# Shaping a nanobody against a CdiI immunity protein domain

Target, a CdiI immunity protein domain-containing protein: MGFEGAVWRLMRQEELLGEIVIDEADFPWLNGRFVPTPTFSEVKPWFDASLALMEAEEYEQFDHAYERIADTLSLVAPSGPVAEFLLHISDDRAWFRWSDEPFGDG

Starting nanobody: DVQLVESGGGLVQPGGSLRLSCVASGFTIEYGAMGWVRQAPGKGLEWVSEIFGDRLITYADSVKGRFAISRDNAKNTLYLQMNRLKPEDTAVYYCARGEALTGGIVYAGQGTQVTVSS

This is the structural model for those sequences.
Amino acid sequence: MGFEGAVWRLMRQEELLGEIVIDEADFPWLNGRFVPTPTFSEVKPWFDASLALMEAEEYEQFDHAYERIADTLSLVAPSGPVAEFLLHISDDRAWFRWSDEPFGDG
Amino acid sequence: DVQLVESGGGLVQPGGSLRLSCVASGFTIEYGAMGWVRQAPGKGLEWVSEIFGDRLITYADSVKGRFAISRDNAKNTLYLQMNRLKPEDTAVYYCARGEALTGGIVYAGQGTQVTVSS
Repeated sequence: MGFEGAVWRLMRQEELLGEIVIDEADFPWLNGRFVPTPTFSEVKPWFDASLALMEAEEYEQFDHAYERIADTLSLVAPSGPVAEFLLHISDDRAWFRWSDEPFGDG
Repeated sequence: DVQLVESGGGLVQPGGSLRLSCVASGFTIEYGAMGWVRQAPGKGLEWVSEIFGDRLITYADSVKGRFAISRDNAKNTLYLQMNRLKPEDTAVYYCARGEALTGGIVYAGQGTQVTVSS
């Protein structure tokens, strides 16, 4: 499946929070323009907090803070929901990596 | 002092298996990005696989289904199980601490040579 031009969706259950229009692929990341719905404002603080922790290299705190995003929201590729994702959103940009397999640490 | 020490490389026939190990010191591998990068002769670095916290594991398409990344947090050790090896997998494999926002490398070890040849 081609990535560029694809539209990925950020969802809370069946509610759309925003769309990501992919414009760059740079393994392991996909990058795109983020187009929020008004409801995104309810979760925006979660993304702001997690990004700030990642920028500060506070990885343990980031992982803890990111649990709310991972447990509450889903990321949906054109082919369907992914199993795991690590997503950052700032201004009108989103960048993320994902897996079709649930996390497993053998 | 940060150190990453790889081991487990060697010469193996196509279709064979190897298990790489990487002992980390100076930081915990439990959080943040850890992974394996490789450099084939005359080529640039290529991320092979990455594990980020208890959150995400990714693989390059060329190794998906054949390689498995894992870790033992108590031993601060990262592993790469490499199965069904191909001549194209020949490279120096580095254990690496990744920059989680950009995918760059913050620390890397000295590398271990993997040679897949008849």

The target site spans a helical face (Met54, Tyr59, Phe62, Asp63, Tyr66), strands (Trp29, Leu86, Arg97) and loops (Phe27, Pro28, Glu57, Phe103). Numbering is sequential along each chain and follows no antibody scheme. All structures and outcomes here are computed predictions, not laboratory measurements. Each trial edits the incumbent, the best design so far.

## The binder stretch around Phe52

Binder Phe52 rests against target Met54, Phe62 and Leu86, while binder Arg55 forms a salt bridge with target Asp63. How does F52M/R55M affect binding? It probably underperforms the incumbent. No reliable pose emerges. Losing the ring, the charge pair or both could be responsible.

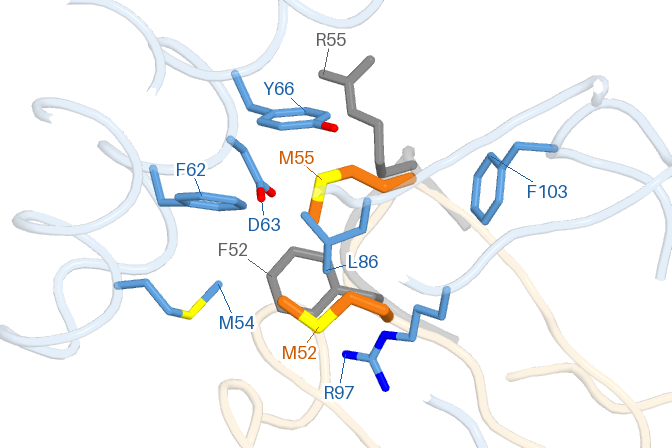
F52M/R55M near target Met54, Phe62 and Asp63, with old side chains gray, new ones orange and target residues blue. In every panel, a dashed line is a polar contact in that particular model; the description keeps to bonds found in a majority of the models.

Binder Thr58 grazes target Phe27, Pro28 and Trp98. Does T58D make binding stronger, weaker or no different? Weaker, the prediction says. Its placement is uncertain, but a carboxylate plausibly suits this nonpolar patch poorly.

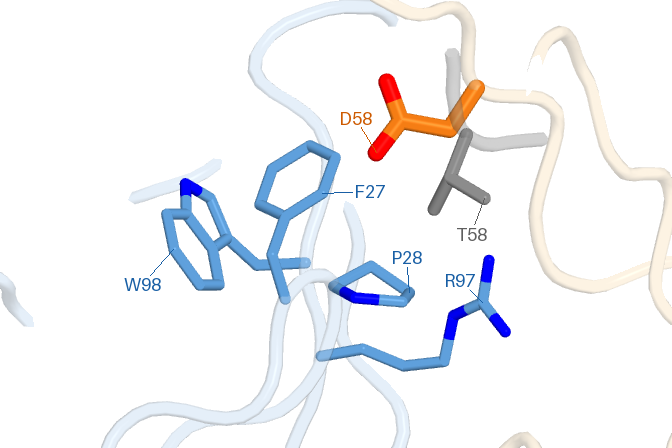
T58D beside target Phe27, Pro28 and Trp98.

Binder Leu56 lies against target Glu84, Arg97, Trp98 and Ser99. Does L56I outperform the incumbent? No, they are predicted to perform alike, so leucine stays. Isoleucine keeps those partners and adds target Phe85, suggesting that either hydrophobic shape fits.

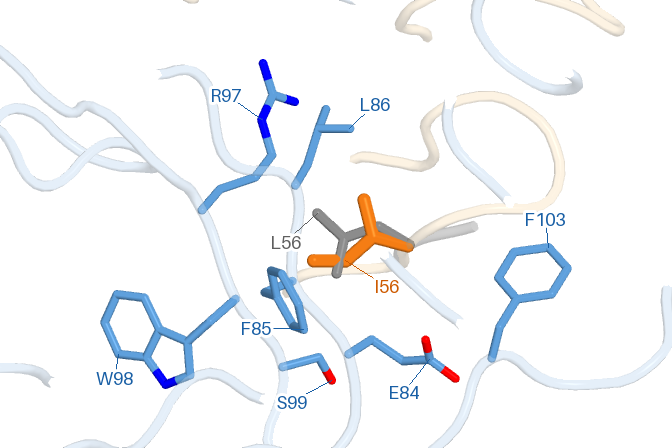
L56I among target Glu84, Phe85, Arg97 and Trp98.

Binder Ile51 leans on target Phe103, while binder Asp54 only brushes target Asp63 and Phe103. How does I51R/D54G compare? It probably falls short of the incumbent. The new contacts are unresolved. Arginine may spoil a hydrophobic contact, or glycine may loosen the backbone.

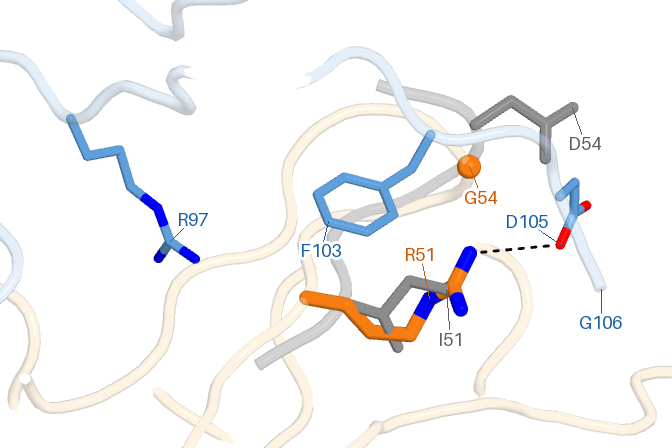
I51R/D54G near target Arg97 and Phe103.

## The binder loop around Leu101, and its neighbours

Binder Ile57 touches target Phe103. Binder Ala100 meets target Met54 and makes a backbone hydrogen bond with target Arg97. Is binding with I57K/A100L stronger, weaker or unchanged? It is predicted to be weaker. Without a dependable pose, the new charge and the added bulk both remain possible causes.

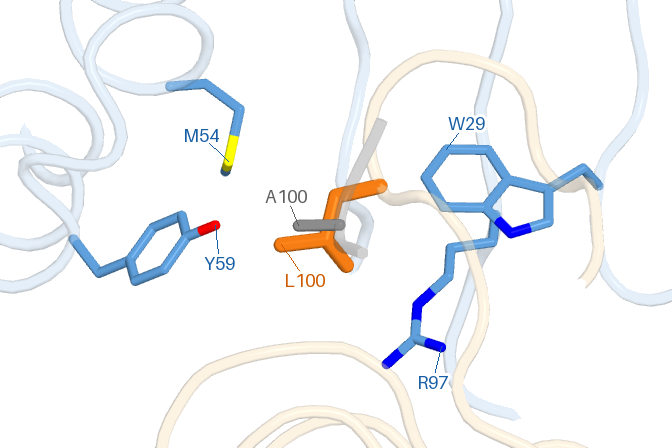
A100L near target Met54, Tyr59 and Arg97.

Binder Glu50 forms a salt bridge with target Arg97, and binder Leu101 nestles against target Met54, Glu55 and His88. Does E50R/L101K beat the incumbent? No, it is predicted to do far worse. The variant cannot be placed reliably. Arginine may repel target Arg97, and lysine may be costly to bury where leucine sits.

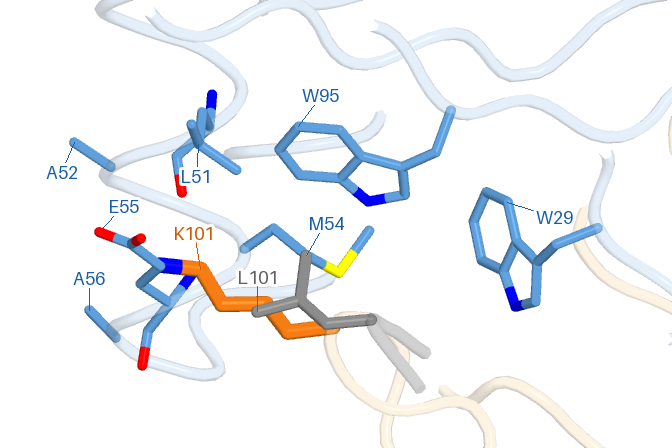
L101K, laid onto the earlier design's pose, near target Leu51, Met54 and Glu55.

Binder Ala100 contacts target Met54 and Arg97, while binder Thr102 hardly reaches target Trp29. What does A100P/T102S do to binding? It probably outperforms the incumbent by a wide margin, and takes its place. Pro100 sits against target Met54 and Tyr59, and Ser102 makes a backbone hydrogen bond with target Trp29. Binder Leu101 also reaches target Trp95. Proline may stiffen the loop in a useful shape, though this trial cannot separate the edits.

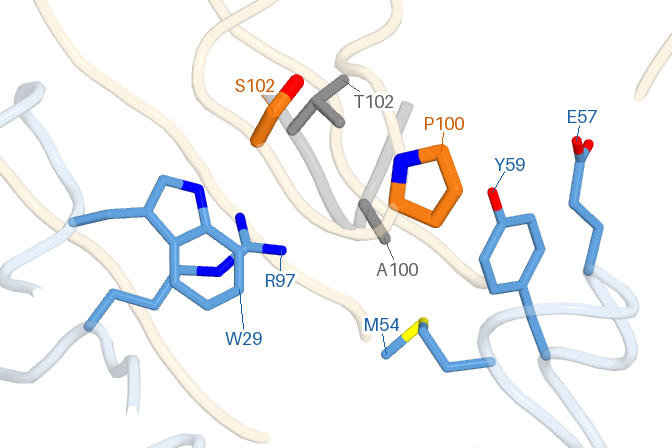
A100P/T102S with target Trp29, Met54 and Tyr59.

Binder Phe52 now touches target Met54, Phe62, Leu86 and Arg97, and binder Gly103 has a backbone hydrogen bond with target Asp26. Does F52Q/G103K strengthen binding, weaken it or leave it alone? It weakens predicted binding. Lys103 gains a salt bridge with target Asp26, but Gln52 keeps only target Leu86. The lost aromatic packing likely outweighs the new charge pair.

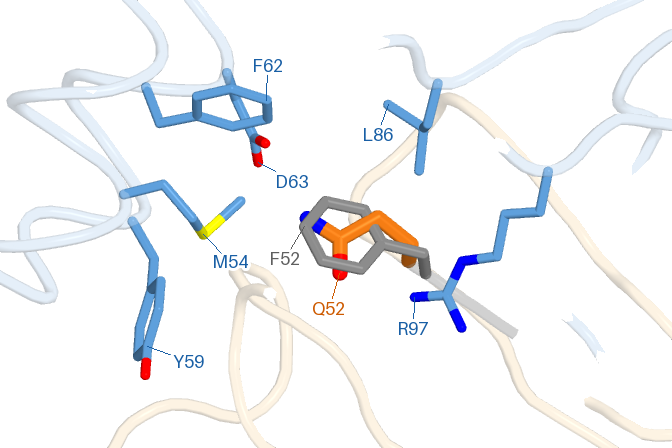
F52Q facing target Met54, Phe62 and Leu86.

Binder Arg55 pairs with target Asp63 and touches target Tyr66 and Glu67, while binder Gly103 bonds to target Asp26. Does R55I/G103P outperform the incumbent? Yes, it is predicted to, and both edits carry forward. Ile55 fits against target Phe62, Asp63, Tyr66 and Leu86, and Pro103 against target Asp26 and Trp29. Together, the new packing seems to more than repay the lost polar bonds.

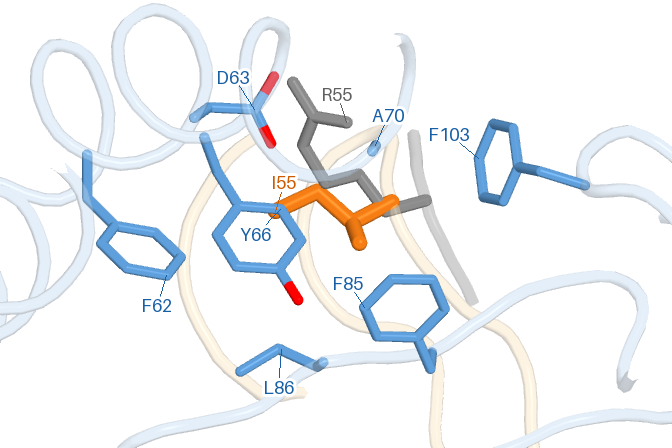
R55I among target Phe62, Asp63, Tyr66 and Leu86.

Binder Ser102 has a backbone hydrogen bond with target Trp29. How does the reversal S102T fare? It probably matches the incumbent, which keeps serine. Threonine loses the bond and only skims that tryptophan, suggesting that A100P supplies most of the earlier pair's gain.

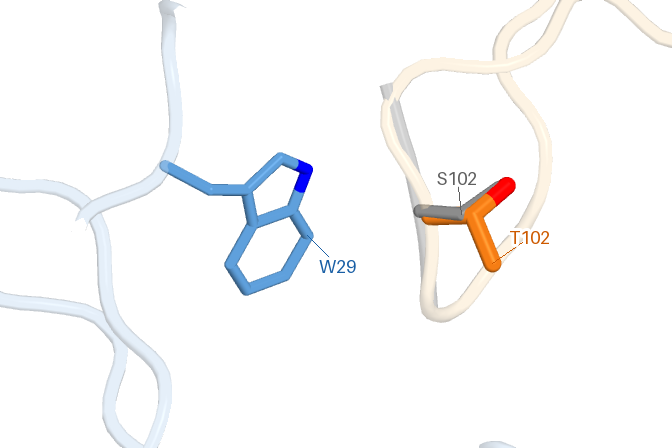
S102T beside target Trp29.

## The target's helical face and Phe27 patch

Binder Tyr31 covers target Tyr59, Glu60 and Asp63, while binder Leu56 meets target Glu84, Arg97, Trp98 and Ser99. Is Y31H/L56Q a stronger, weaker or equal binder? Far weaker, by prediction. No trustworthy pose results. A smaller ring and a polar amide may erode packing in two places at once.

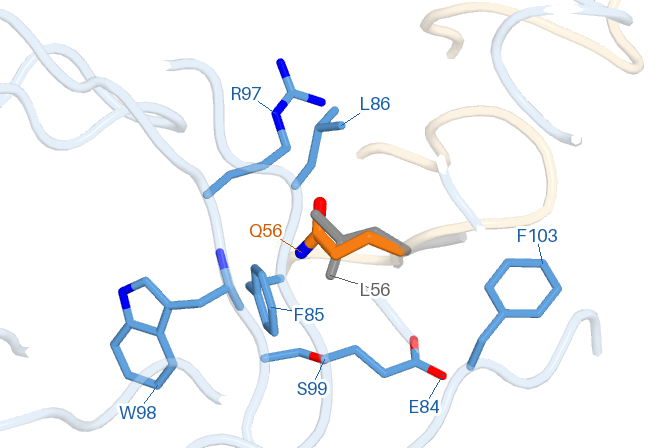
L56Q near target Glu84, Arg97 and Trp98.

Binder Thr58 now lightly touches target Pro28, Arg97 and Trp98. Does T58V improve on the incumbent? Yes, it is expected to bind better and becomes the incumbent. Val58 contacts target Phe27, while binder Leu56 trades target Glu84 and Ser99 for Leu86. Swapping a hydroxyl for a methyl preserves size and likely suits the aromatic neighbour.

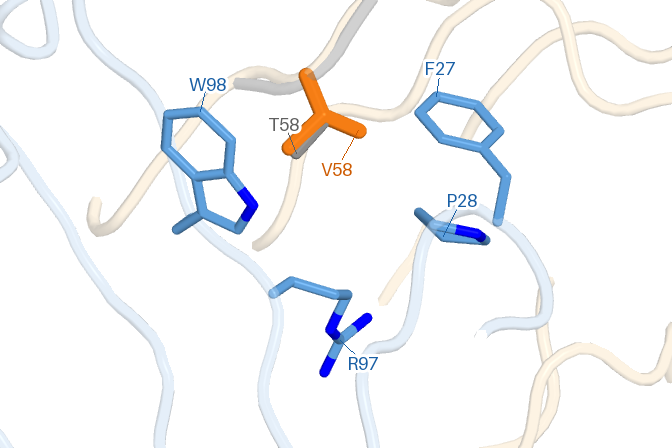
T58V beside target Phe27 and Pro28.

Binder Gly53 makes only glancing contact with target Asp63 and Phe103. What is the effect of G53F? It probably underperforms the incumbent. The new ring reaches target Met54, Tyr59, Phe62 and Asp63, but binder Phe52 loses target Met54 and Phe62. The two rings appear to compete for one surface.

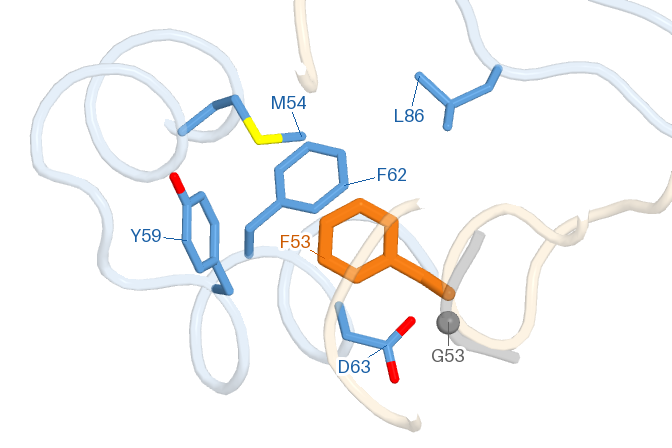
G53F near target Met54, Tyr59, Phe62 and Asp63.

Binder Asp54 touches target Phe103 and makes a backbone hydrogen bond with target Asp63, bringing like charges close. Binder Val106 has no steady partner. Does D54S/V106K give stronger, weaker or unchanged binding? It is predicted to be stronger, so both edits stay. Ser54 keeps the backbone bond and adds a hydrogen bond to target Asp63, while Lys106 forms a salt bridge with target Glu57. Less repulsion, new attraction or both may explain the gain.

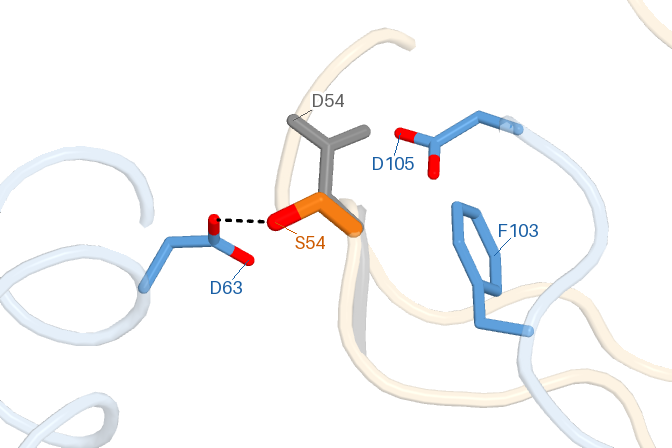
D54S beside target Asp63 and Phe103.

Binder Gly32 just reaches target Tyr59, and binder Gly53 grazes target Asp63 and Phe103. Does G32F/G53P outperform the incumbent? No, its predicted binding is far worse. There are no reliable contacts to explain this, but either glycine may provide clearance or a backbone shape that its replacement cannot.

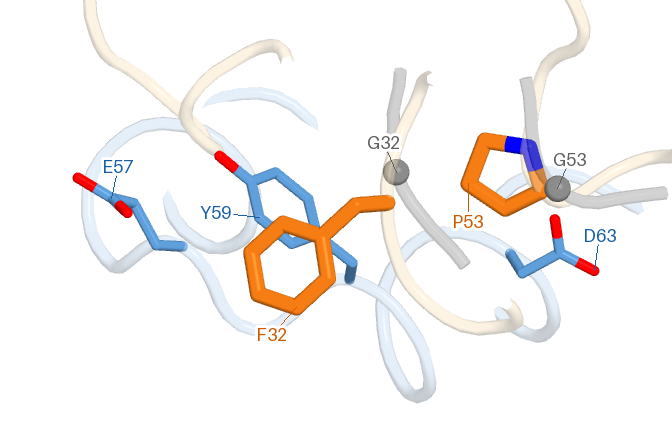
G32F/G53P, laid onto the earlier design's pose, near target Glu57, Tyr59 and Asp63.

Binder Val58 rests on target Phe27. Does V58F raise, lower or preserve affinity? It lowers predicted affinity, so valine stays. Phe58 touches target Phe27 and Pro28, but binder Ile55 loses target Leu86. The larger ring may nudge the binder out of its fit elsewhere.

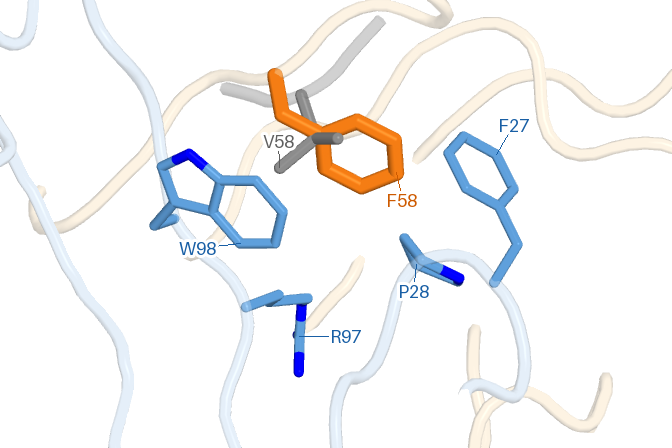
V58F beside target Phe27 and Pro28.

## The whole interface

The best design carries D54S/R55I/T58V/A100P/T102S/G103P/V106K. Its interface is confidently modelled, and it is predicted to bind far better than the start.

Final nanobody: DVQLVESGGGLVQPGGSLRLSCVASGFTIEYGAMGWVRQAPGKGLEWVSEIFGSILIVYADSVKGRFAISRDNAKNTLYLQMNRLKPEDTAVYYCARGEPLSPGIKYAGQGTQVTVSS

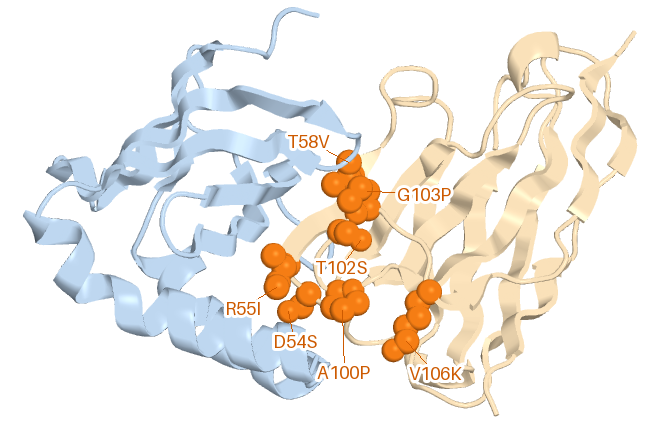
The final complex, with the target pale blue, the binder pale orange and side chains that differ from the start as orange spheres.

The predictions favor a hydrophobic centre. Binder Phe52, Ile55 and Leu56 surround target Leu86, with isoleucine also tolerated at 56. Binder Pro100 and Leu101 cover target Met54, binder Tyr31 meets target Tyr59, and binder Ile51 and Ile57 lean on target Phe103. Compact nonpolar residues appear to suit the Phe27 patch, with binder Val58 on that ring and binder Pro103 on target Trp29.

They also favor complementary polar partners: binder Glu50 for target Arg97, neutral binder Ser54 for target Asp63, and binder Lys106 for target Glu57.

They disfavor an acid or a large ring at binder position 58 and bulk at binder Gly53. Less certainly, since the edits come in pairs, they argue against reversing the charge of binder Glu50, enlarging binder Gly32, or putting polar or charged side chains in the hydrophobic centre.